A single cysteine lies on a helix of the DUF5615 family PIN-like protein from Synechococcales, flanked by glutamines and close to a short hydrophobic strand. This surface is the target of a 120-residue nanobody. Every structure here is computed, and every change in binding comes from a model's assessment of a predicted interface, with nothing measured.

Target sequence: MHVGLAGAKDAAVFAHALARDQIVVTVNVGDFIRLAATIEVHPGVIALREAGLSAEQQWLRVQSACQLIQQRKDTDLINRVLEIQSEAVDVWHEIPAS

Starting nanobody: QVQLQESGGGLVQPGGSLRLSCTASESISSLIFIGWYRQISGKERELVARIWIRNGNIDYSDSVKGRFTITRDNTKNTVYLQMNSLKRGDTAVYYCNAMDLPGFLLNQIWGQGTQVTVSS

Predicted starting complex, target first:
Amino acid sequence: MHVGLAGAKDAAVFAHALARDQIVVTVNVGDFIRLAATIEVHPGVIALREAGLSAEQQWLRVQSACQLIQQRKDTDLINRVLEIQSEAVDVWHEIPAS
Amino acid sequence: QVQLQESGGGLVQPGGSLRLSCTASESISSLIFIGWYRQISGKERELVARIWIRNGNIDYSDSVKGRFTITRDNTKNTVYLQMNSLKRGDTAVYYCNAMDLPGFLLNQIWGQGTQVTVSS
Repeated sequence: MHVGLAGAKDAAVFAHALARDQIVVTVNVGDFIRLAATIEVHPGVIALREAGLSAEQQWLRVQSACQLIQQRKDTDLINRVLEIQSEAVDVWHEIPAS
Repeated sequence: QVQLQESGGGLVQPGGSLRLSCTASESISSLIFIGWYRQISGKERELVARIWIRNGNIDYSDSVKGRFTITRDNTKNTVYLQMNSLKRGDTAVYYCNAMDLPGFLLNQIWGQGTQVTVSS
């Protein structure tokens, strides 16, 4: 499995996710943060910052992100970007800010 | 799209046991997690047990620890919930629940549910 797409494709992926109320997983952190900032309400983004991850490593990072989300009382990610910076470092952004 | 089918629900006396099954239409080895939620009448769905597929870690709610056991059989694409020492408070609709990642989009999946009734 791989995550991340070319820039113009990123906007199309995000639009598709918005229509289906689905969280996007991406390695193209900057572009998706910018896209999320232009949308009044979106279902959320999980962004993997680390470069050079194998497919298995990406899966482990996504699993860790899902565990973090599932620990919340509200298990959605509306208007948030969950940035996974490393195996042990995660950053939560409210984008756009309320 | 992965589909989930529950079976094994029914009527049982307090102190009794039941085993629920959830069969996936595709391989469970590719899921992020799979497990069970339940809905007690008048309440929101709550976690019962969940297996995180890649690392094998299992979550149990405190209310079922020591009484319920979740297991999996990857060759049958099935997870089981063994429920022992059942109490009247375990009466609920039990739902199989999973998460997968088709095409970089998280996809949460629910079965249709199976009724468990604990009554004398």

Numbering runs sequentially along each chain and follows no antibody scheme. At the outset, the binder's CDR1 and CDR2 rest against the target helix running from Trp59 to Gln70, while CDR3 pairs with the target strand from Ile23 to Val25.

The first design makes the substitution Phe104Ser in CDR3, where phenylalanine forms a backbone hydrogen bond with target Val25. The predicted outcome is a gain of affinity. Serine keeps the bond, and binder Leu105 now reaches target His16. Pairing through the main chain apparently has no need of the ring, and Ser104 is carried forward.

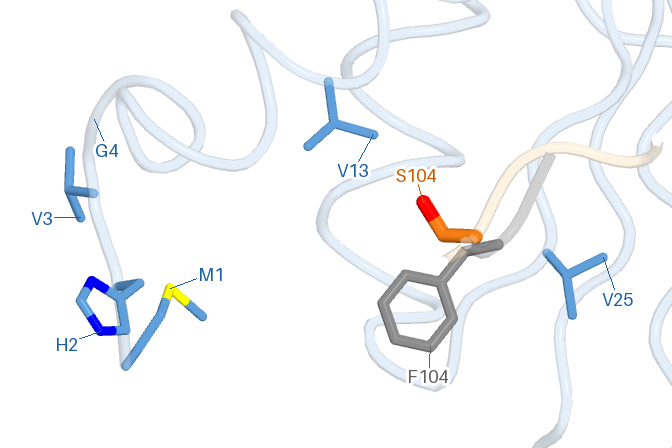
Phe104Ser near target Val3, Val13 and Val25, with the old side chain gray, the new one orange and target residues blue. Dashes in these pictures mark polar contacts in a single prediction; the text counts only contacts that most of the models share.

The next design combines Ile32Leu, Ser104Lys and Leu105Phe. Ile32, in CDR1, touches target Gln63 and Cys66, Ser104 pairs with Val25, and Leu105 lies against His16, Ala17, Gln22 and Val24. Computationally, this binder binds less well than the best design so far. Lys104 and Phe105 both reach target Val13, but Leu32 trades its partners for Trp59, and binder Leu101 leaves Val25. The loss cannot be assigned to any one substitution.

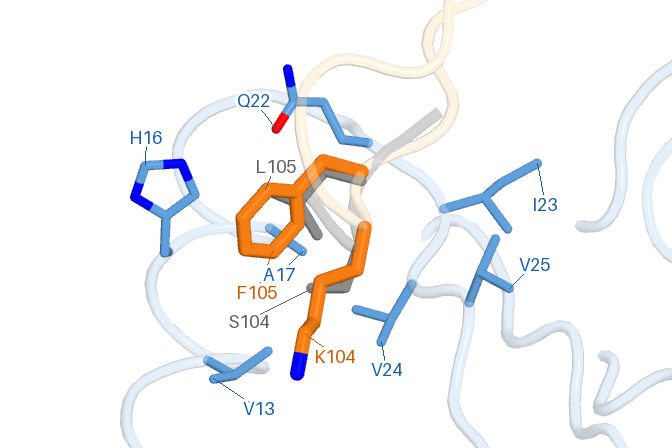
Leu105Phe and Ser104Lys beside target Val13, His16, Gln22 and Val25.

Another combination joins Phe33Leu, Ser104Val and Leu105Tyr. Phe33, in CDR1, has no steady target contact at this stage, and the other two sit as before. Swapping in all three is expected to make a stronger binder. Leu33 meets target Gln70, Val104 adds Leu5, Tyr105 adds Val13, and the binder's framework Glu44 forms a salt bridge with Lys73. Broader packing may explain the gain, though the credit is shared, and all three are kept.

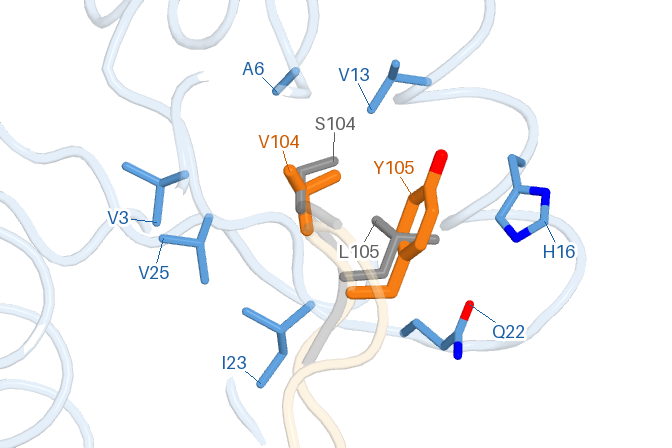
Leu105Tyr and Ser104Val among target Val3, Val13, His16, Gln22 and Val25.

Met99Gly removes a CDR3 side chain that rests on target Cys66, Ile69 and Gln70. The prediction is a large loss of affinity. Glycine makes no lasting contact, and binder Gln108 loses its hydrogen bond to Gln70. Methionine probably fills a hydrophobic space against the helix, and glycine may also loosen the loop.

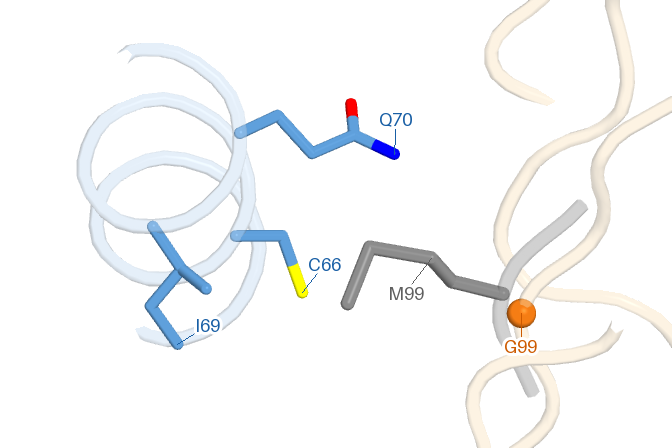
Met99Gly opposite target Cys66, Ile69 and Gln70.

Leu106Asn alters a CDR3 residue that pairs with the backbone of target Ile23 and packs against Ile23 and Cys66. In the model, this design binds far less favorably than the best so far. It cannot be placed on the target with confidence, so its contacts are unknown. A polar amide would plausibly be costly to bury between strand and helix.

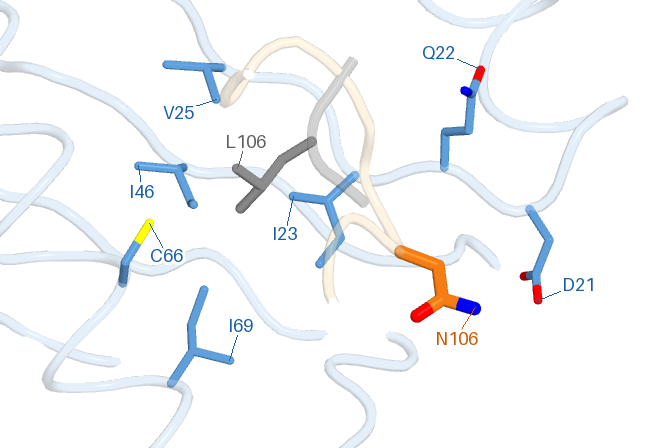
Leu106Asn, laid onto the earlier design's pose, near target Ile23, Ile46, Cys66 and Ile69.

Asn97Asp puts a charge at the base of CDR3, where asparagine hydrogen-bonds to target Gln70. The substitution is expected to weaken binding. Aspartate keeps that bond, but binder Tyr37 and Gln108 both lose theirs to Gln70. A charge here seems to unsettle the surrounding polar network.

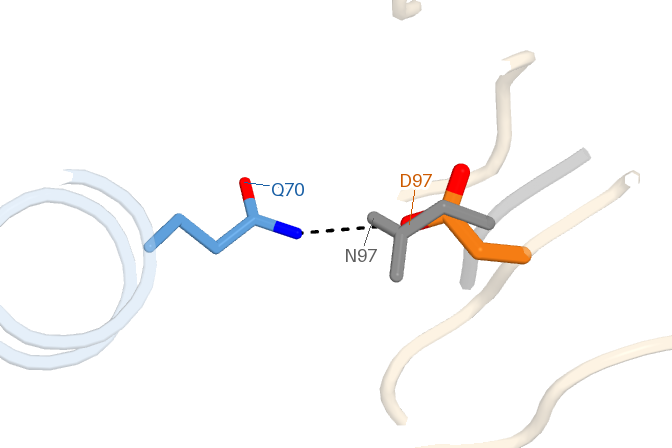
Asn97Asp next to target Gln70.

Tyr105Ile replaces the ring that spans target Val13, His16, Ala17, Gln22 and Val24. A loss of affinity is predicted. Isoleucine touches only Gln22, and binder Asn107 loses its hydrogen bond to that residue. The shorter, branched side chain is probably unable to cover this broad patch.

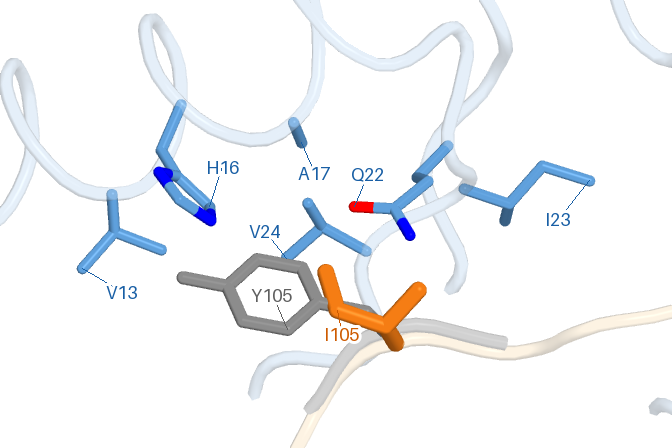
Tyr105Ile facing target Val13, His16, Ala17, Gln22 and Val24.

Ile32Val trims a side chain that now lies on target Trp59 and Cys66. Computationally, the design binds comparably to the best so far. Valine retains both contacts, which suggests that the extra carbon contributes little. Isoleucine stays.

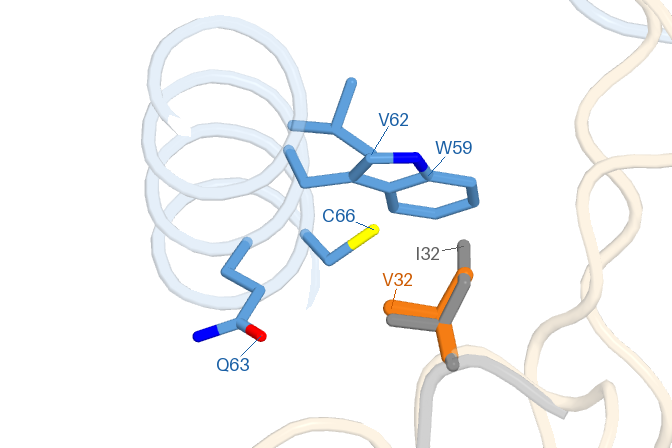
Ile32Val near target Trp59, Val62, Gln63 and Cys66.

Leu101Pro changes a CDR3 residue that packs against target Met1 and Val25. Proline is expected to leave the nanobody a much weaker binder. It finds no steady partner, and binder Met99 slips away from Ile69. Lost hydrophobic contact and a constrained backbone could both contribute.

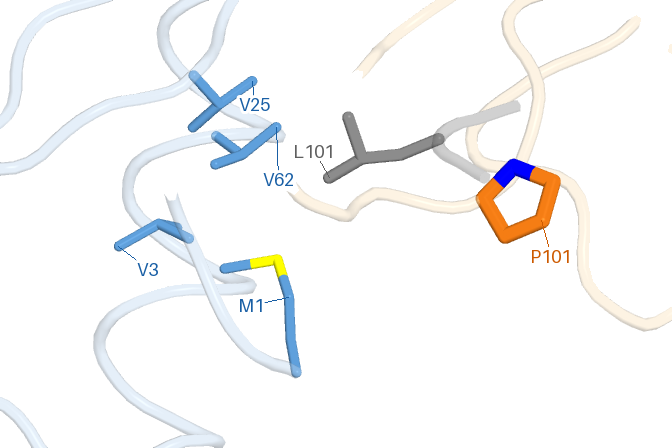
Leu101Pro with target Met1, Val3, Val25 and Val62.

Leu33Trp enlarges a side chain that touches target Gln70. The predicted outcome is lower affinity. Tryptophan still meets Gln70, and CDR2 gains contacts with the helix, but framework Tyr37 and Glu44 lose contacts with Gln70 and Lys73, respectively. The bulky ring may shift the binder at the framework's expense.

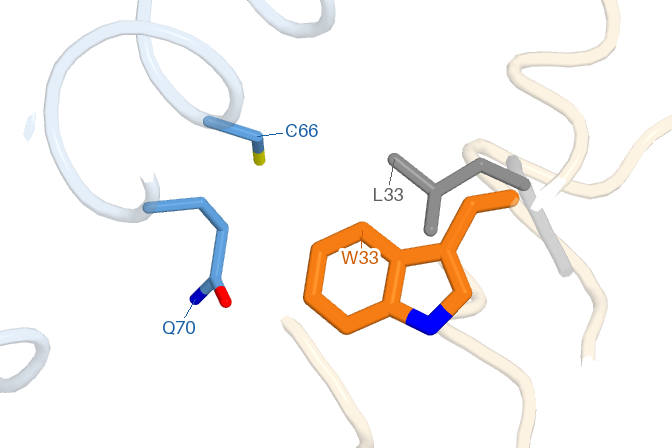
Leu33Trp beside target Cys66 and Gln70.

Tyr105Arg puts a flexible cation in place of the ring covering the target patch from Val13 to Val24. As modelled, this binder compares very unfavorably with the best design so far. Arginine hydrogen-bonds to His16 and Gln22 but abandons Val13 and Val24. As with isoleucine, nonpolar coverage shrinks, and the new bonds apparently cannot compensate.

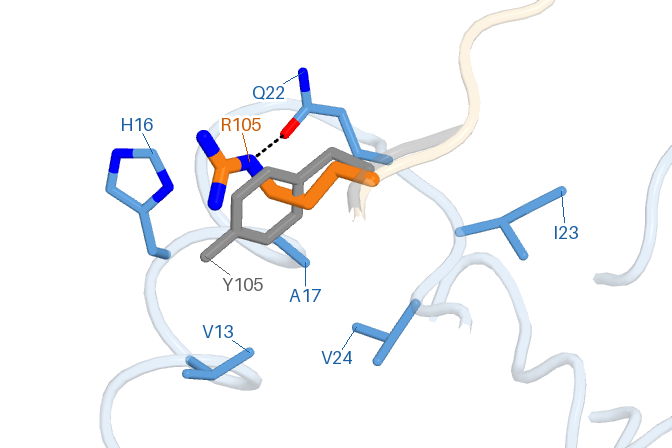
Tyr105Arg among target Val13, His16, Gln22 and Val24.

Asn97Lys lengthens and charges the residue that hydrogen-bonds to target Gln70. The expected result is a weaker binder. Lysine only grazes Gln70 and Thr75, while the binder loses both the Gln108 bond to Gln70 and the Glu44 salt bridge to Lys73. With either charge faring worse, a neutral amide appears the better fit.

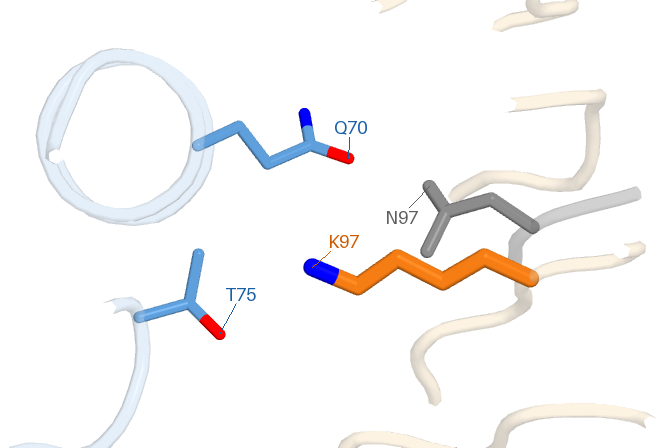
Asn97Lys near target Gln70 and Thr75.

Leu33Glu introduces an acid where leucine rests on target Gln70. Affinity is predicted to fall. Glutamate holds no steady contact, and binder Met99 loses Ile69. A carboxylate probably prefers water to this spot, where it finds no positive partner.

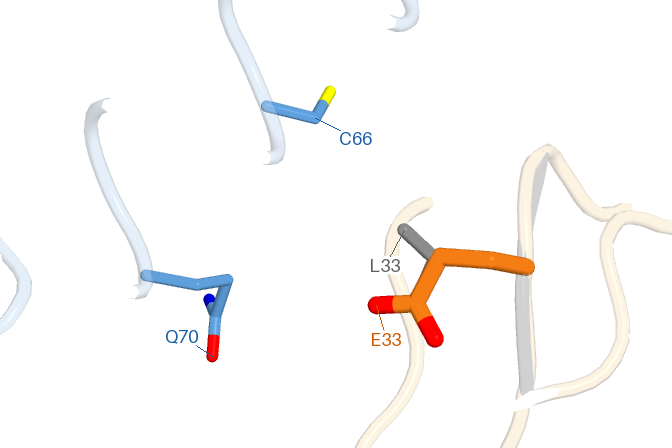
Leu33Glu opposite target Cys66 and Gln70.

Arg50Lys exchanges cations in CDR2, where arginine hydrogen-bonds to target Gln70. Computed binding is about level with the best design so far. Lysine bonds to Gln67 instead, so one glutamine seems to stand in for the other. The substitution is not adopted.

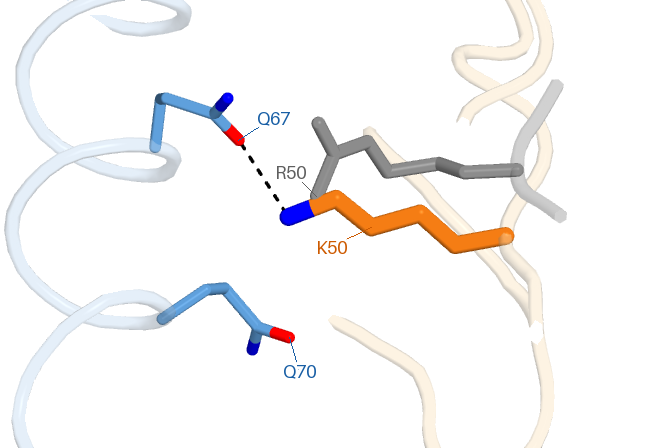
Arg50Lys with target Gln67 and Gln70.

Trp52Thr removes a CDR2 ring that lies across target Gln63, Cys66 and Gln67. Swapping in threonine is expected to give a weaker binder. Only the Gln63 contact survives, and binder Leu33 and Gln108 lose contacts with Gln70. The flat indole likely covers more of the helix than a small side chain can.

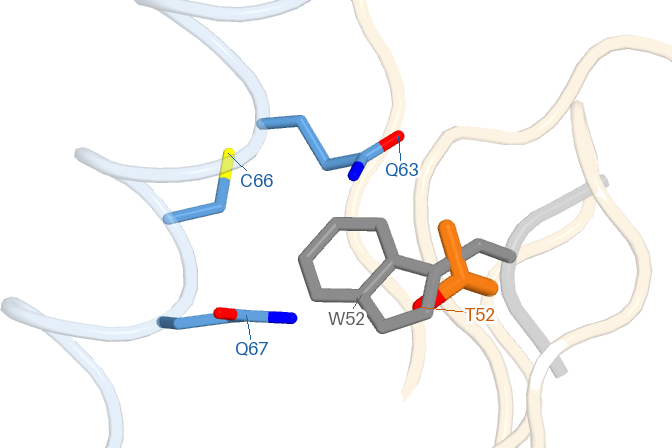
Trp52Thr against target Gln63, Cys66 and Gln67.

Leu106Tyr places a ring where leucine meets target Ile23 and Cys66. The prediction is a steep loss of affinity. Tyrosine keeps the backbone pairing and additionally reaches Ile46 and Ile69, but binder Met99 loses Ile69 and Gln108 moves from Gln70 to Thr75. Taken with the asparagine result, this suggests a snug hydrophobic pocket that tolerates neither polarity nor extra bulk.

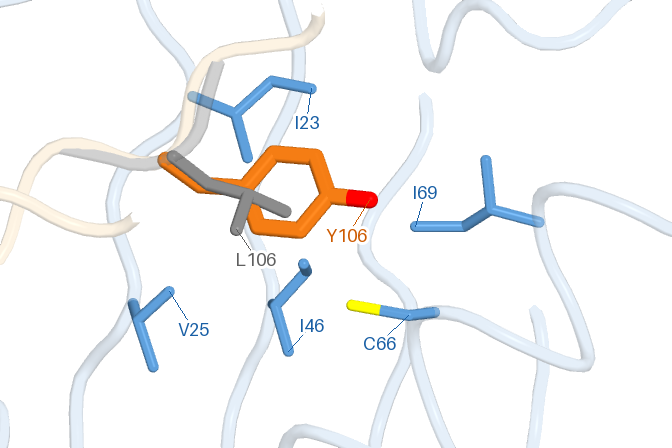
Leu106Tyr among target Ile23, Val25, Ile46, Cys66 and Ile69.

Arg50Asn shortens and neutralizes the CDR2 residue bonded to target Gln70. Computationally, the design binds more favorably than the best so far. Asparagine keeps the hydrogen bond, while binder Leu33 and Tyr37 leave Gln70 and Tyr37 settles on Thr75. The contacts do not clearly explain the gain, though a compact amide may be cheaper to hold in place than either long cation. Asn50 is carried forward.

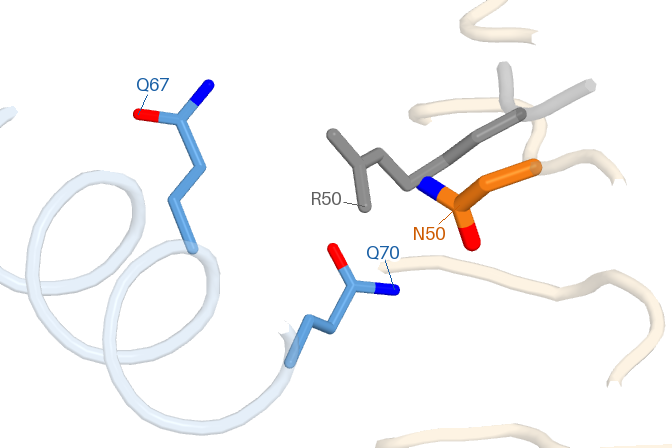
Arg50Asn beside target Gln67 and Gln70.

Ile32Tyr brings a ring to the position touching target Trp59 and Cys66. Tyrosine is expected to weaken the binder. It adds Val62, Gln63 and a hydrogen bond to the Trp59 backbone, yet binder Leu101 loses Val62 and Met99 loses Ile69. Since valine is tolerated, the likely problem is bulk that displaces CDR3.

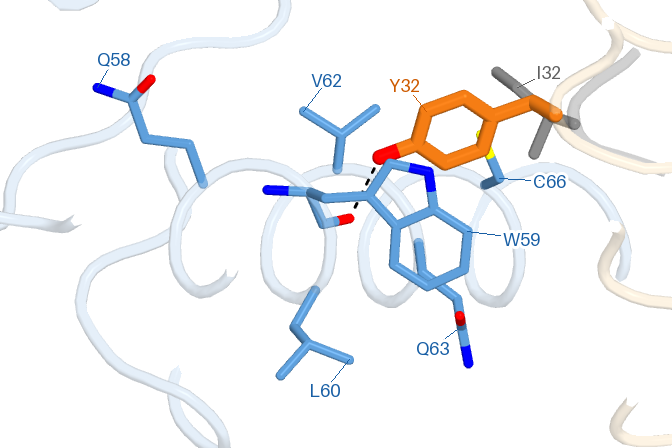
Ile32Tyr along target Trp59, Val62, Gln63 and Cys66.

The best design overall is the one that adds Arg50Asn, and it differs from the start by Phe33Leu, Arg50Asn, Phe104Val and Leu105Tyr. It is predicted to bind far better than the starting nanobody, with a confidently modelled interface.

Final nanobody: QVQLQESGGGLVQPGGSLRLSCTASESISSLILIGWYRQISGKERELVANIWIRNGNIDYSDSVKGRFTITRDNTKNTVYLQMNSLKRGDTAVYYCNAMDLPGVYLNQIWGQGTQVTVSS

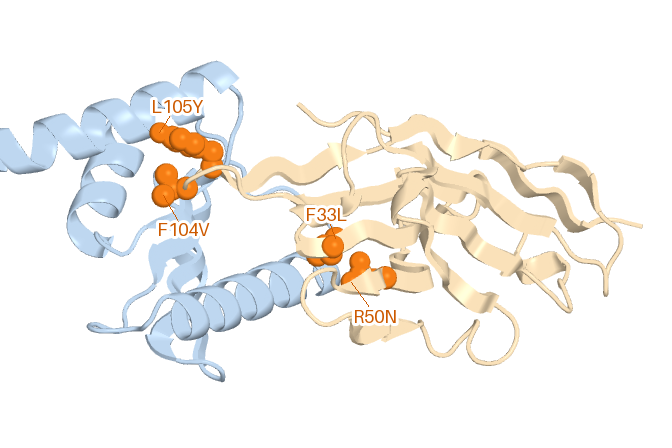
The final complex, with the target pale blue, the binder pale orange and side chains that differ from the start as orange spheres.

The predictions favor a binder whose CDR3 carries the interface, pairing its backbone at positions 104 and 106 with target Val25 and Ile23. Position 104 accepts small side chains, whereas 106 does best with leucine. Met99 and Leu101 supply hydrophobic packing against target Cys66, Ile69, Val25 and Val62, and tyrosine at 105 covers the patch around Val13 and His16. Along the target helix, the model prefers the broad ring of Trp52, modest aliphatic residues at 32 and 33, and neutral amides at 50 and 97, near Gln70. It disfavors charge at 33, 97 and 105, polarity at 106, and stripping the hydrophobic side chains from 99 and 101. Large rings at 32, 33 and 106 are also best avoided, since the contacts they bring appear to cost their neighbors more.